The target is the tRNA-binding domain of the phenylalanine--tRNA ligase beta subunit from Ralstonia nicotianae.

Target sequence: APPFSQIVVGHVVEVNKHPDADRLNVCKVDAGTGELLQIVCGAPNVSVGIKVPCALVGAELPPGDDGKPFKIKIGKLRGVESYGMLCSARELKLSEEHGGLLILPEDTPVGADIR

The site spans strands, loops and a short helix. Target residues L61, F70, I72, L77 and M85 offer hydrophobic surface, and the helix carries R90 and E91. The surrounding loops present backbone groups at G42 to P44, P62 to D66 and H98 to G100, while D22, R23 and R78 form a charged patch.

The binder is a 121-residue nanobody, with this starting sequence: EVQLVESGGGLVQPGGSLTLSCAASGFTSSILWMAWYRQAPGKKRELVAGIDDYGHTDYADSVKGRFTISRDNAKNSVYLQMNSLRAEDTAVYYCAATRFVEHVTEDSAYWGQGTLVTVSS

Folding the sequences together gives this model.
């Protein structure tokens, strides 16, 4: 099986500054689920209109240095709930590049499994 | 094995200063976010300051202007310069590190054992 699951193409439709954290943005993401997802993101390259890997709640990411798989769950980051994670290539273990979110081609279908 | 080791805690008078250090070892992945949290008796652990590998910082309002976080990526180390210390800064200070910068929660981080800071006359 692939080393991760439930990661789909997300289209960032809103980006607002987090009320209590200078480095975070509160985003609304269309991941093909039928409603926009609120996702808190600390990546420097997040902007309206990009398509990025979006790990849905319940998604499993490759194990880290502790050997345990990481499961995405509803988080609360500085008081704001987050219903998923926008991913970089490094966080998905697709490359060592960590310059920010993995930007997908503009024509990538929203909600498609990114594998 | 992943290990975070804090140092620099101690007893200090109000208005004094301390520098906390944390050295991370055993990571094979890049550490994208490092932070200091603190926990006073009977209270929830709270973020004090964090810094990502891009140099972006985040501070709790209660410490802005008094504390400065910095990072040495070559040594996988993070530092907290604490100035103008007050009695309410008394807590165990924990170092945290994670491979995530976009979705940082307590479950996504590795933690040190903590170092005690006591601000008392």

Numbering is sequential along each chain and follows no antibody scheme. All structures and effects on binding described here are computed, not measured.

The first variant, E102N in the binder's CDR3, is expected to be a stronger binder than the starting design. The glutamate lies against target C41 and A43, with its negative charge close to that of target E91. Asparagine instead hydrogen-bonds to E91 and to the backbone of A43, and rests against M85. The gain plausibly comes from replacing a repelled charge with a neutral amide that can both donate and accept hydrogen bonds. This variant becomes the current lead.

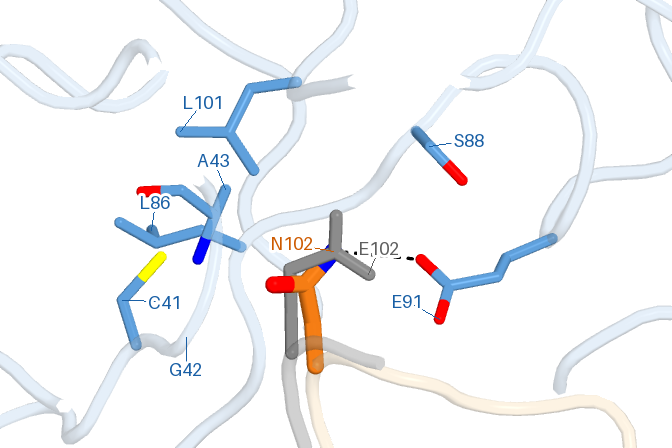
Binder mutation E102N, with the old side chain in gray, the new one in orange, and target residues including C41, A43 and E91 in blue. Only one of the repeated predictions is pictured each time, with dashes for its possible hydrogen bonds; the text follows the consensus of the predictions, so the two can differ.

Y54N, in CDR2, leaves predicted binding about the same. The tyrosine sits against target H98 and G99 and hydrogen-bonds to H98. Asparagine gives up the ring's contact but keeps a hydrogen bond to H98, which suggests that the ring adds little here. The current lead keeps Y54.

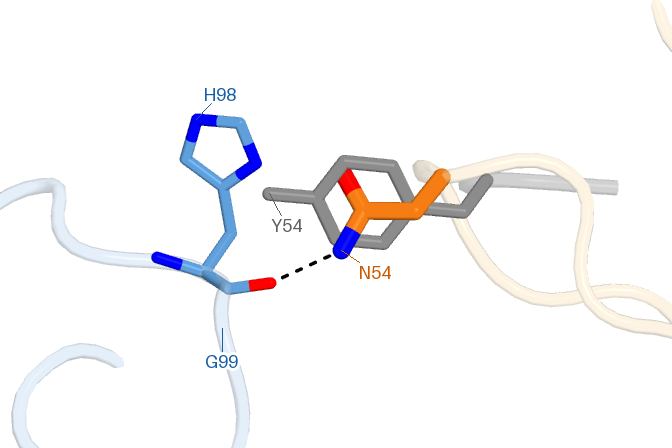
Binder mutation Y54N beside target H98 and G99.

In CDR3, F100V is computed to be unfavorable. The phenylalanine touches target L61, F70, M85 and E91, whereas the shorter valine no longer reaches L61. Binder H103 gains hydrogen bonds to the target backbone, and binder V2 loses contact with target D65. Poorer filling of the hydrophobic patch is the likely cost, and F100 stays.

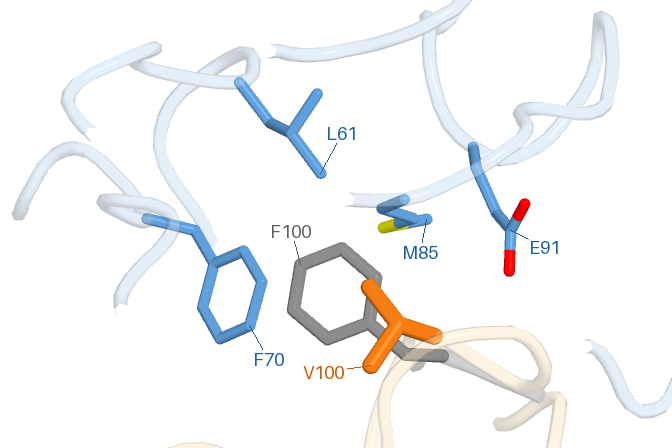
Binder mutation F100V among target L61, F70, M85 and E91.

The CDR2 mutation Y59Q makes no appreciable difference to computed binding. Either side chain only grazes target R78, so there appears to be little to gain or lose. The mutation is not carried forward.

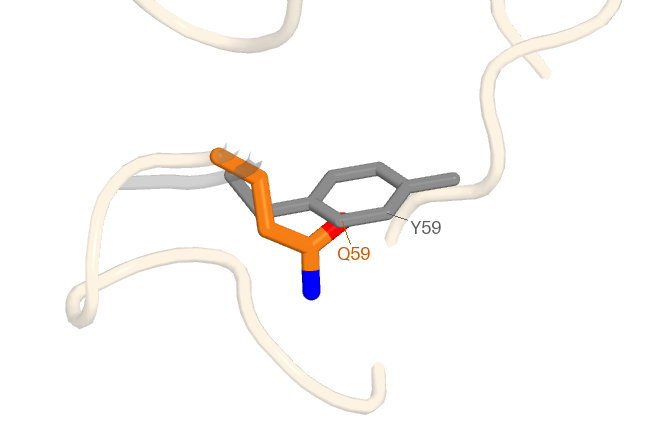
Binder mutation Y59Q, with no target residue near enough to be drawn.

With H103Y in CDR3, the nanobody is expected to be a stronger binder. Histidine already lies against target F70, I72 and M85. Tyrosine keeps those contacts and adds a hydrogen bond to the backbone of target K73, so its longer, hydroxyl-tipped ring seems to suit a hydrophobic surface with a polar rim. Elsewhere, binder T105 settles against target L77 and binder L32 loses touch with target R90. The current lead now carries E102N and H103Y.

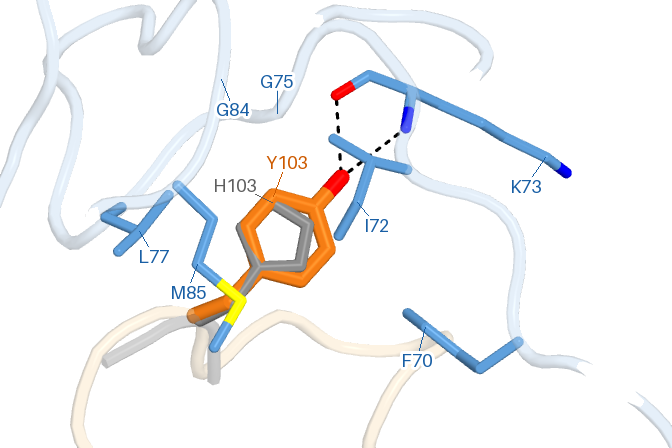
Binder mutation H103Y with target F70, I72, K73, M85 and their neighbors.

T105S, further along CDR3, gives what is expected to be a weaker binder. Threonine rests on target L77, while serine, a methyl group smaller, scarcely reaches it. Losing that small hydrophobic contact probably outweighs the new contacts of binder L32 with target R90 and binder N102 with target A43. T105 is retained.

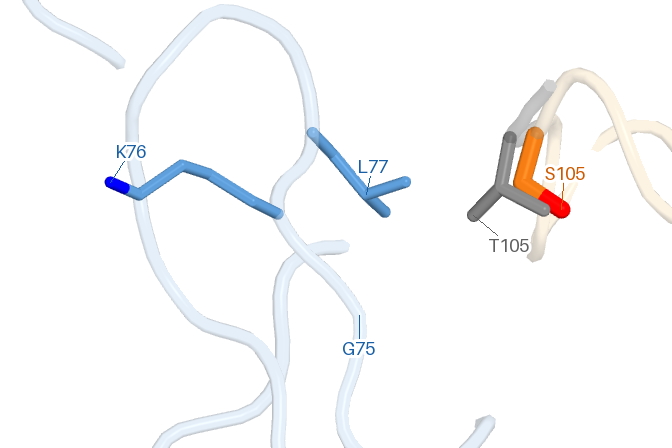
Binder mutation T105S near target G75, K76 and L77.

R99K, also in CDR3, is computed to be strongly unfavorable. The arginine hydrogen-bonds to the backbones of target P62 and E91 and lies along G64. Lysine loses these interactions yet still places a positive charge near target K93. In CDR1, binder F27 and S29 also lose their hold on target D65, and S29 its bond to K93. The position seems to depend on the reach and hydrogen-bond geometry of the guanidinium group, which charge alone cannot supply. R99 stays.

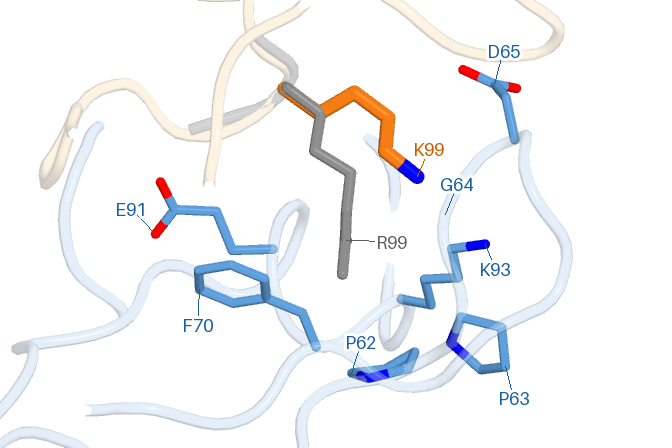
Binder mutation R99K with target residues including P62, G64, E91 and K93.

The CDR3 variant V101L is expected to bind about as well as the current lead. Both residues hydrogen-bond to target E91 through their own backbone, which may explain why the larger side chain matters little. Valine is kept.

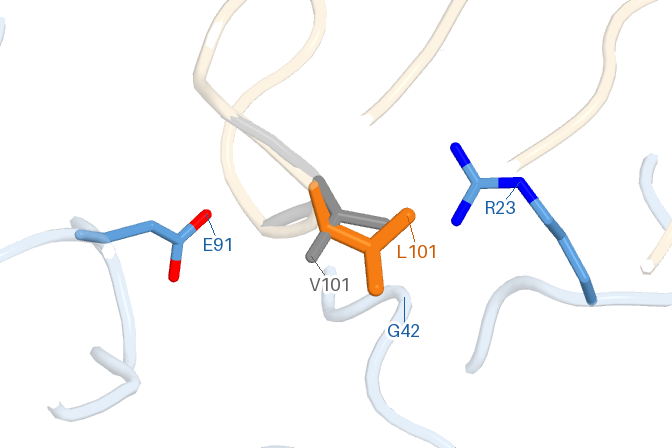
Binder mutation V101L near target R23, G42 and E91.

Combining Y54D in CDR2 with Y103I in CDR3 is expected to give a much weaker binder. In the current lead, Y54 touches target H98 and bonds to the backbones of G99 and G100, while Y103 covers target F70, I72 and M85 and bonds to the K73 backbone. The variant cannot be placed reliably on the target, so its contacts are unknown, and this result alone cannot divide the loss between the mutations. Neither is adopted.

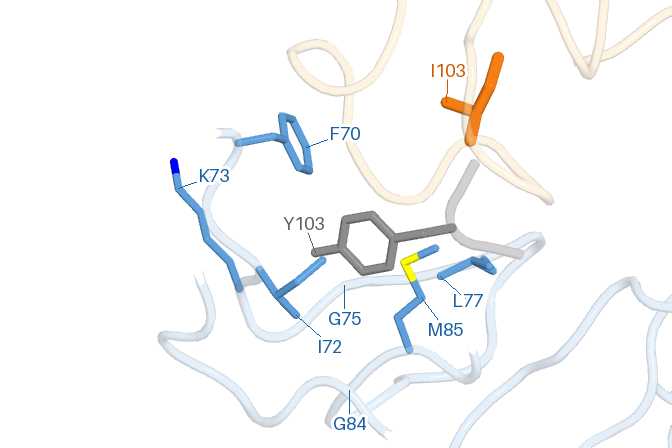
Binder mutation Y103I, laid onto the earlier design's pose, with target residues including F70, I72, K73 and M85.

In CDR1, W33D is computed to be roughly neutral. Tryptophan lies against target R23, and aspartate forms a salt bridge with the same arginine. Binder H56 also gains contact with R23, while binder Y54 loses its bond to target G99. One way of engaging the arginine apparently substitutes for the other, and the current lead is unchanged.

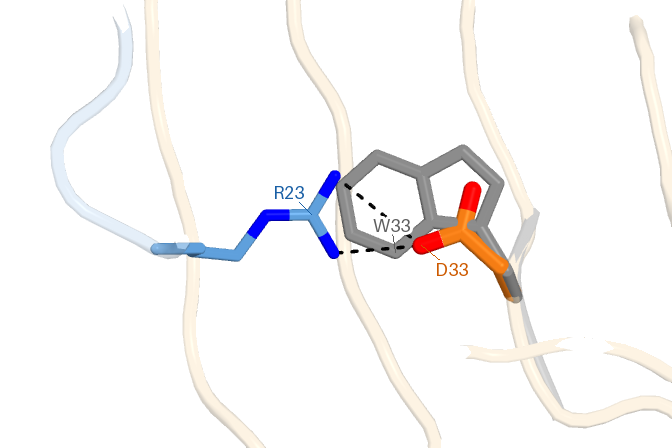
Binder mutation W33D beside target R23.

F100A in CDR3 is computed to be highly unfavorable. No dependable bound arrangement emerges, so there are no new contacts to compare. A methyl group presumably cannot fill the space that the ring occupies among target L61, F70, M85 and E91. Taken with F100V, this suggests a penalty that grows as the side chain shrinks, and phenylalanine remains.

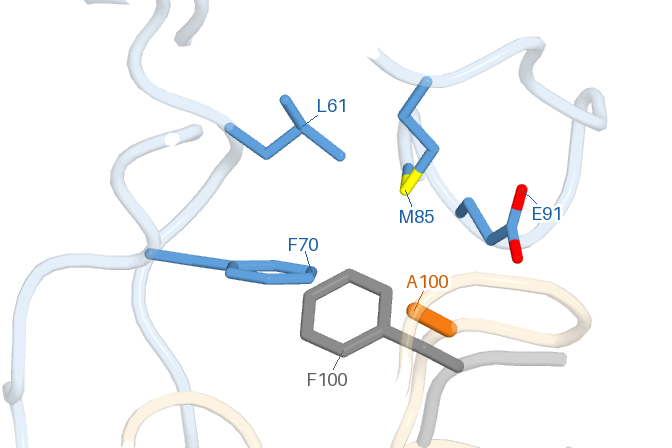
Binder mutation F100A with target L61, F70, M85 and E91.

Y54D on its own has little effect on predicted binding and is not kept. Aspartate hydrogen-bonds to target H98, replacing the tyrosine's ring contact there and its bonds to the G99 and G100 backbones. As with asparagine, a small polar residue seems sufficient. The large loss in the earlier paired variant therefore points to Y103I, alone or in combination with Y54D.

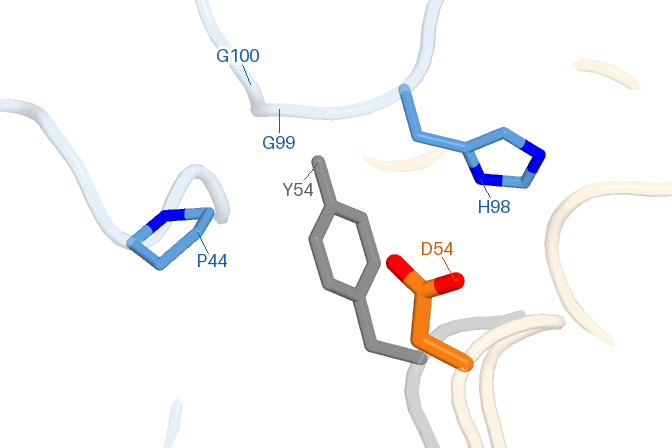
Binder mutation Y54D near target P44, H98, G99 and G100.

A variant with D58H in CDR2 and T105I in CDR3 is expected to be a far weaker binder. Binder D58 touches target A21 and R23 and forms a salt bridge with R78, despite lying near the like charge of D22. Binder T105 rests on target L77. Histidine may forfeit the salt bridge and isoleucine may fit poorly, but the modelled complex is too uncertain to show either, and neither mutation is tried alone. Both are left out.

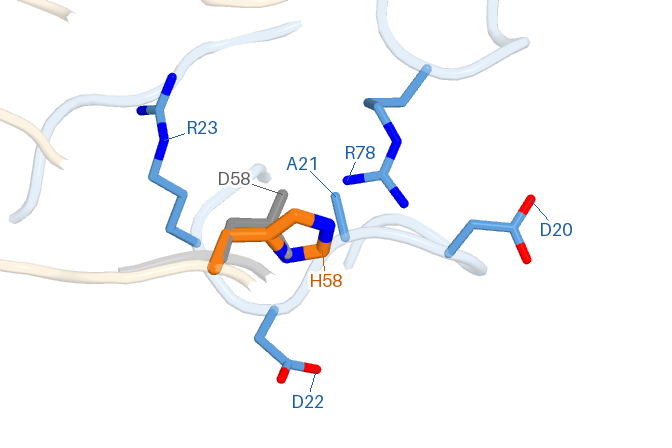
Binder mutation D58H, laid onto the earlier design's pose, with target D20 to R23 and R78.

N102S in CDR3 is computed to be unfavorable. In the current lead, the asparagine hydrogen-bonds to target E91 and the backbones of G42 and A43, and fits against M85 and E91. Serine still bonds to E91, reaches the L86 backbone and meets G42 backbone to backbone, but it loses the A43 bond and the close fit. The larger amide probably fills this polar space better, so N102 stays.

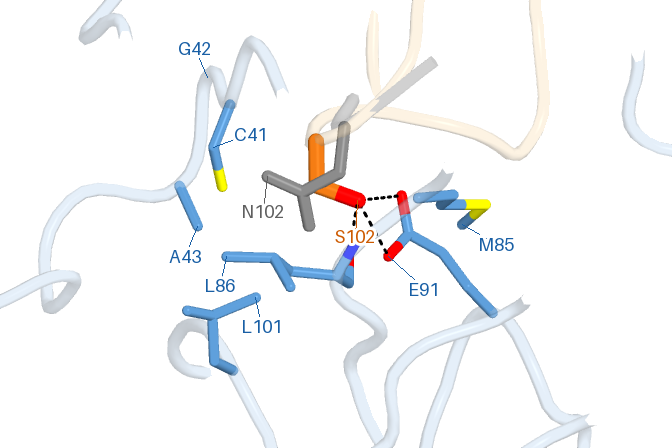
Binder mutation N102S among target residues including G42, A43, M85, L86 and E91.

With R99W in CDR3, a much weaker binder is expected. The variant has no trustworthy placement on the target. A bulky indole is unlikely to reproduce the arginine's bonds to the backbones of target P62 and E91, a reading that agrees with the lysine result. The current lead keeps its arginine.

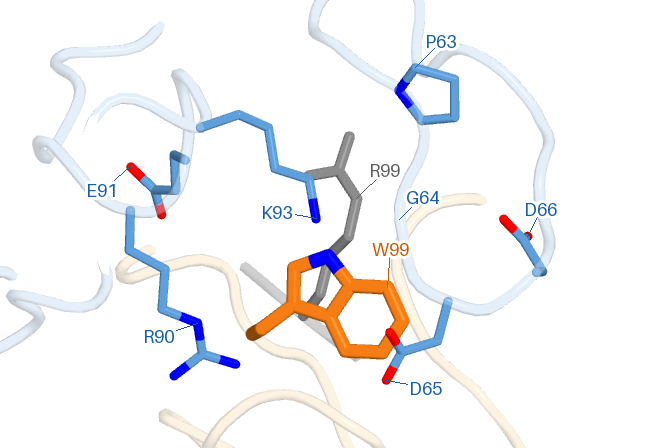
Binder mutation R99W with target P63 to D66, R90, E91 and K93.

Together, W33F in CDR1 and H56Q in CDR2 are computed to be favorable. Phenylalanine preserves the tryptophan's contact with target R23. Where histidine only brushes target P44, glutamine lies against it and hydrogen-bonds to the G42 backbone. Binder L32 and Y54 also engage target R90, and Y54 trades its bond to G99 for closer contact with G100. The glutamine's contacts offer a plausible explanation, but the smaller ring at position 33 may contribute too, and no variant separates them. Both mutations join the current lead.

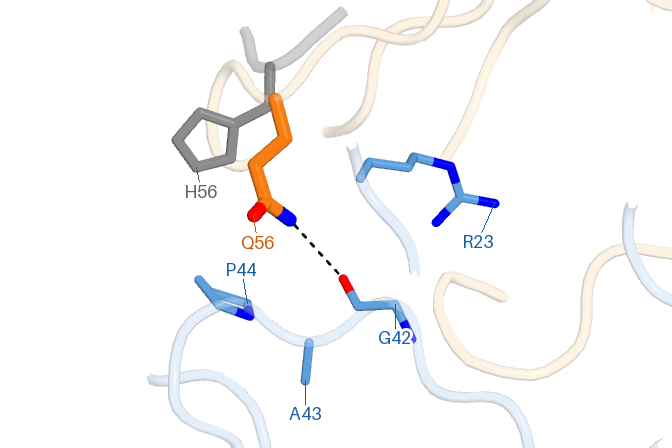
Binder mutation H56Q beside target R23, G42, A43 and P44.

D52L, in CDR2, is computed to be strongly unfavorable. Both side chains make only glancing contact with target R23 and G42, so direct contacts do not explain the result. Nearby, binder Y54 loses its bond to target R90, Q56 its bond to target G42, and D58 its contact with target A21, although binder S30 and R99 gain hydrogen bonds. The aspartate may help hold CDR2 in shape, and it is retained.

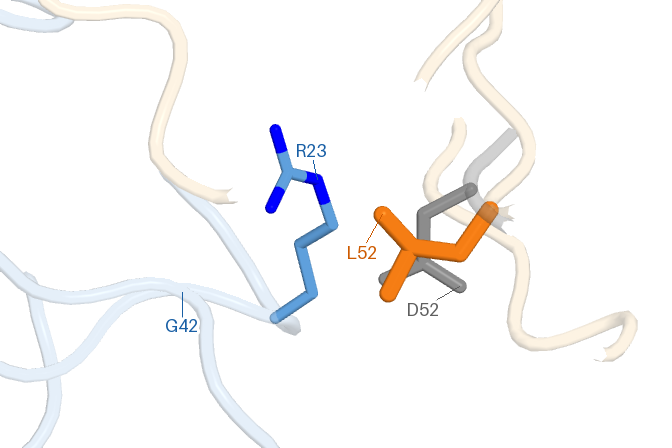
Binder mutation D52L near target R23 and G42.

The best design overall carries W33F, H56Q, E102N and H103Y. It is expected to be a much stronger binder than the starting design, and its interface is predicted with moderate confidence.

Final sequence: EVQLVESGGGLVQPGGSLTLSCAASGFTSSILFMAWYRQAPGKKRELVAGIDDYGQTDYADSVKGRFTISRDNAKNSVYLQMNSLRAEDTAVYYCAATRFVNYVTEDSAYWGQGTLVTVSS

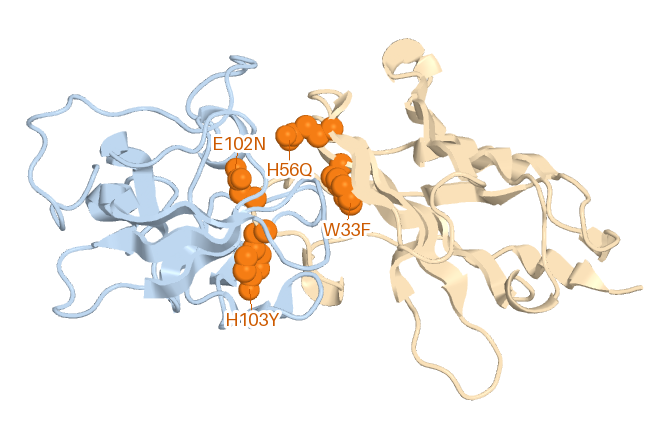
The whole final complex, with the target in pale blue, the binder in pale orange, and side chains that differ from the start as orange spheres.

The predictions favor a binder anchored by CDR3. Position 99 calls for arginine, which bonds to the target backbone at P62 and E91, and position 100 for a large hydrophobic ring against target L61, F70 and M85. Neutral asparagine is preferred at 102, beside target E91. Tyrosine at 103 combines hydrophobic contact with a bond to the target K73 backbone, and threonine at 105 reaches target L77. Outside CDR3, the predictions favor F33 and Q56 as a pair and aspartate at 52. Keeping D58 opposite target R78 is prudent, though its role is not isolated.

Binder positions 54, 59 and 101 tolerate the single substitutions tried, and position 33 also accepts aspartate. The changes predicted to weaken binding are smaller side chains at 100, 102 or 105, glutamate at 102, lysine or tryptophan at 99, leucine at 52, D58H together with T105I, and probably isoleucine at 103.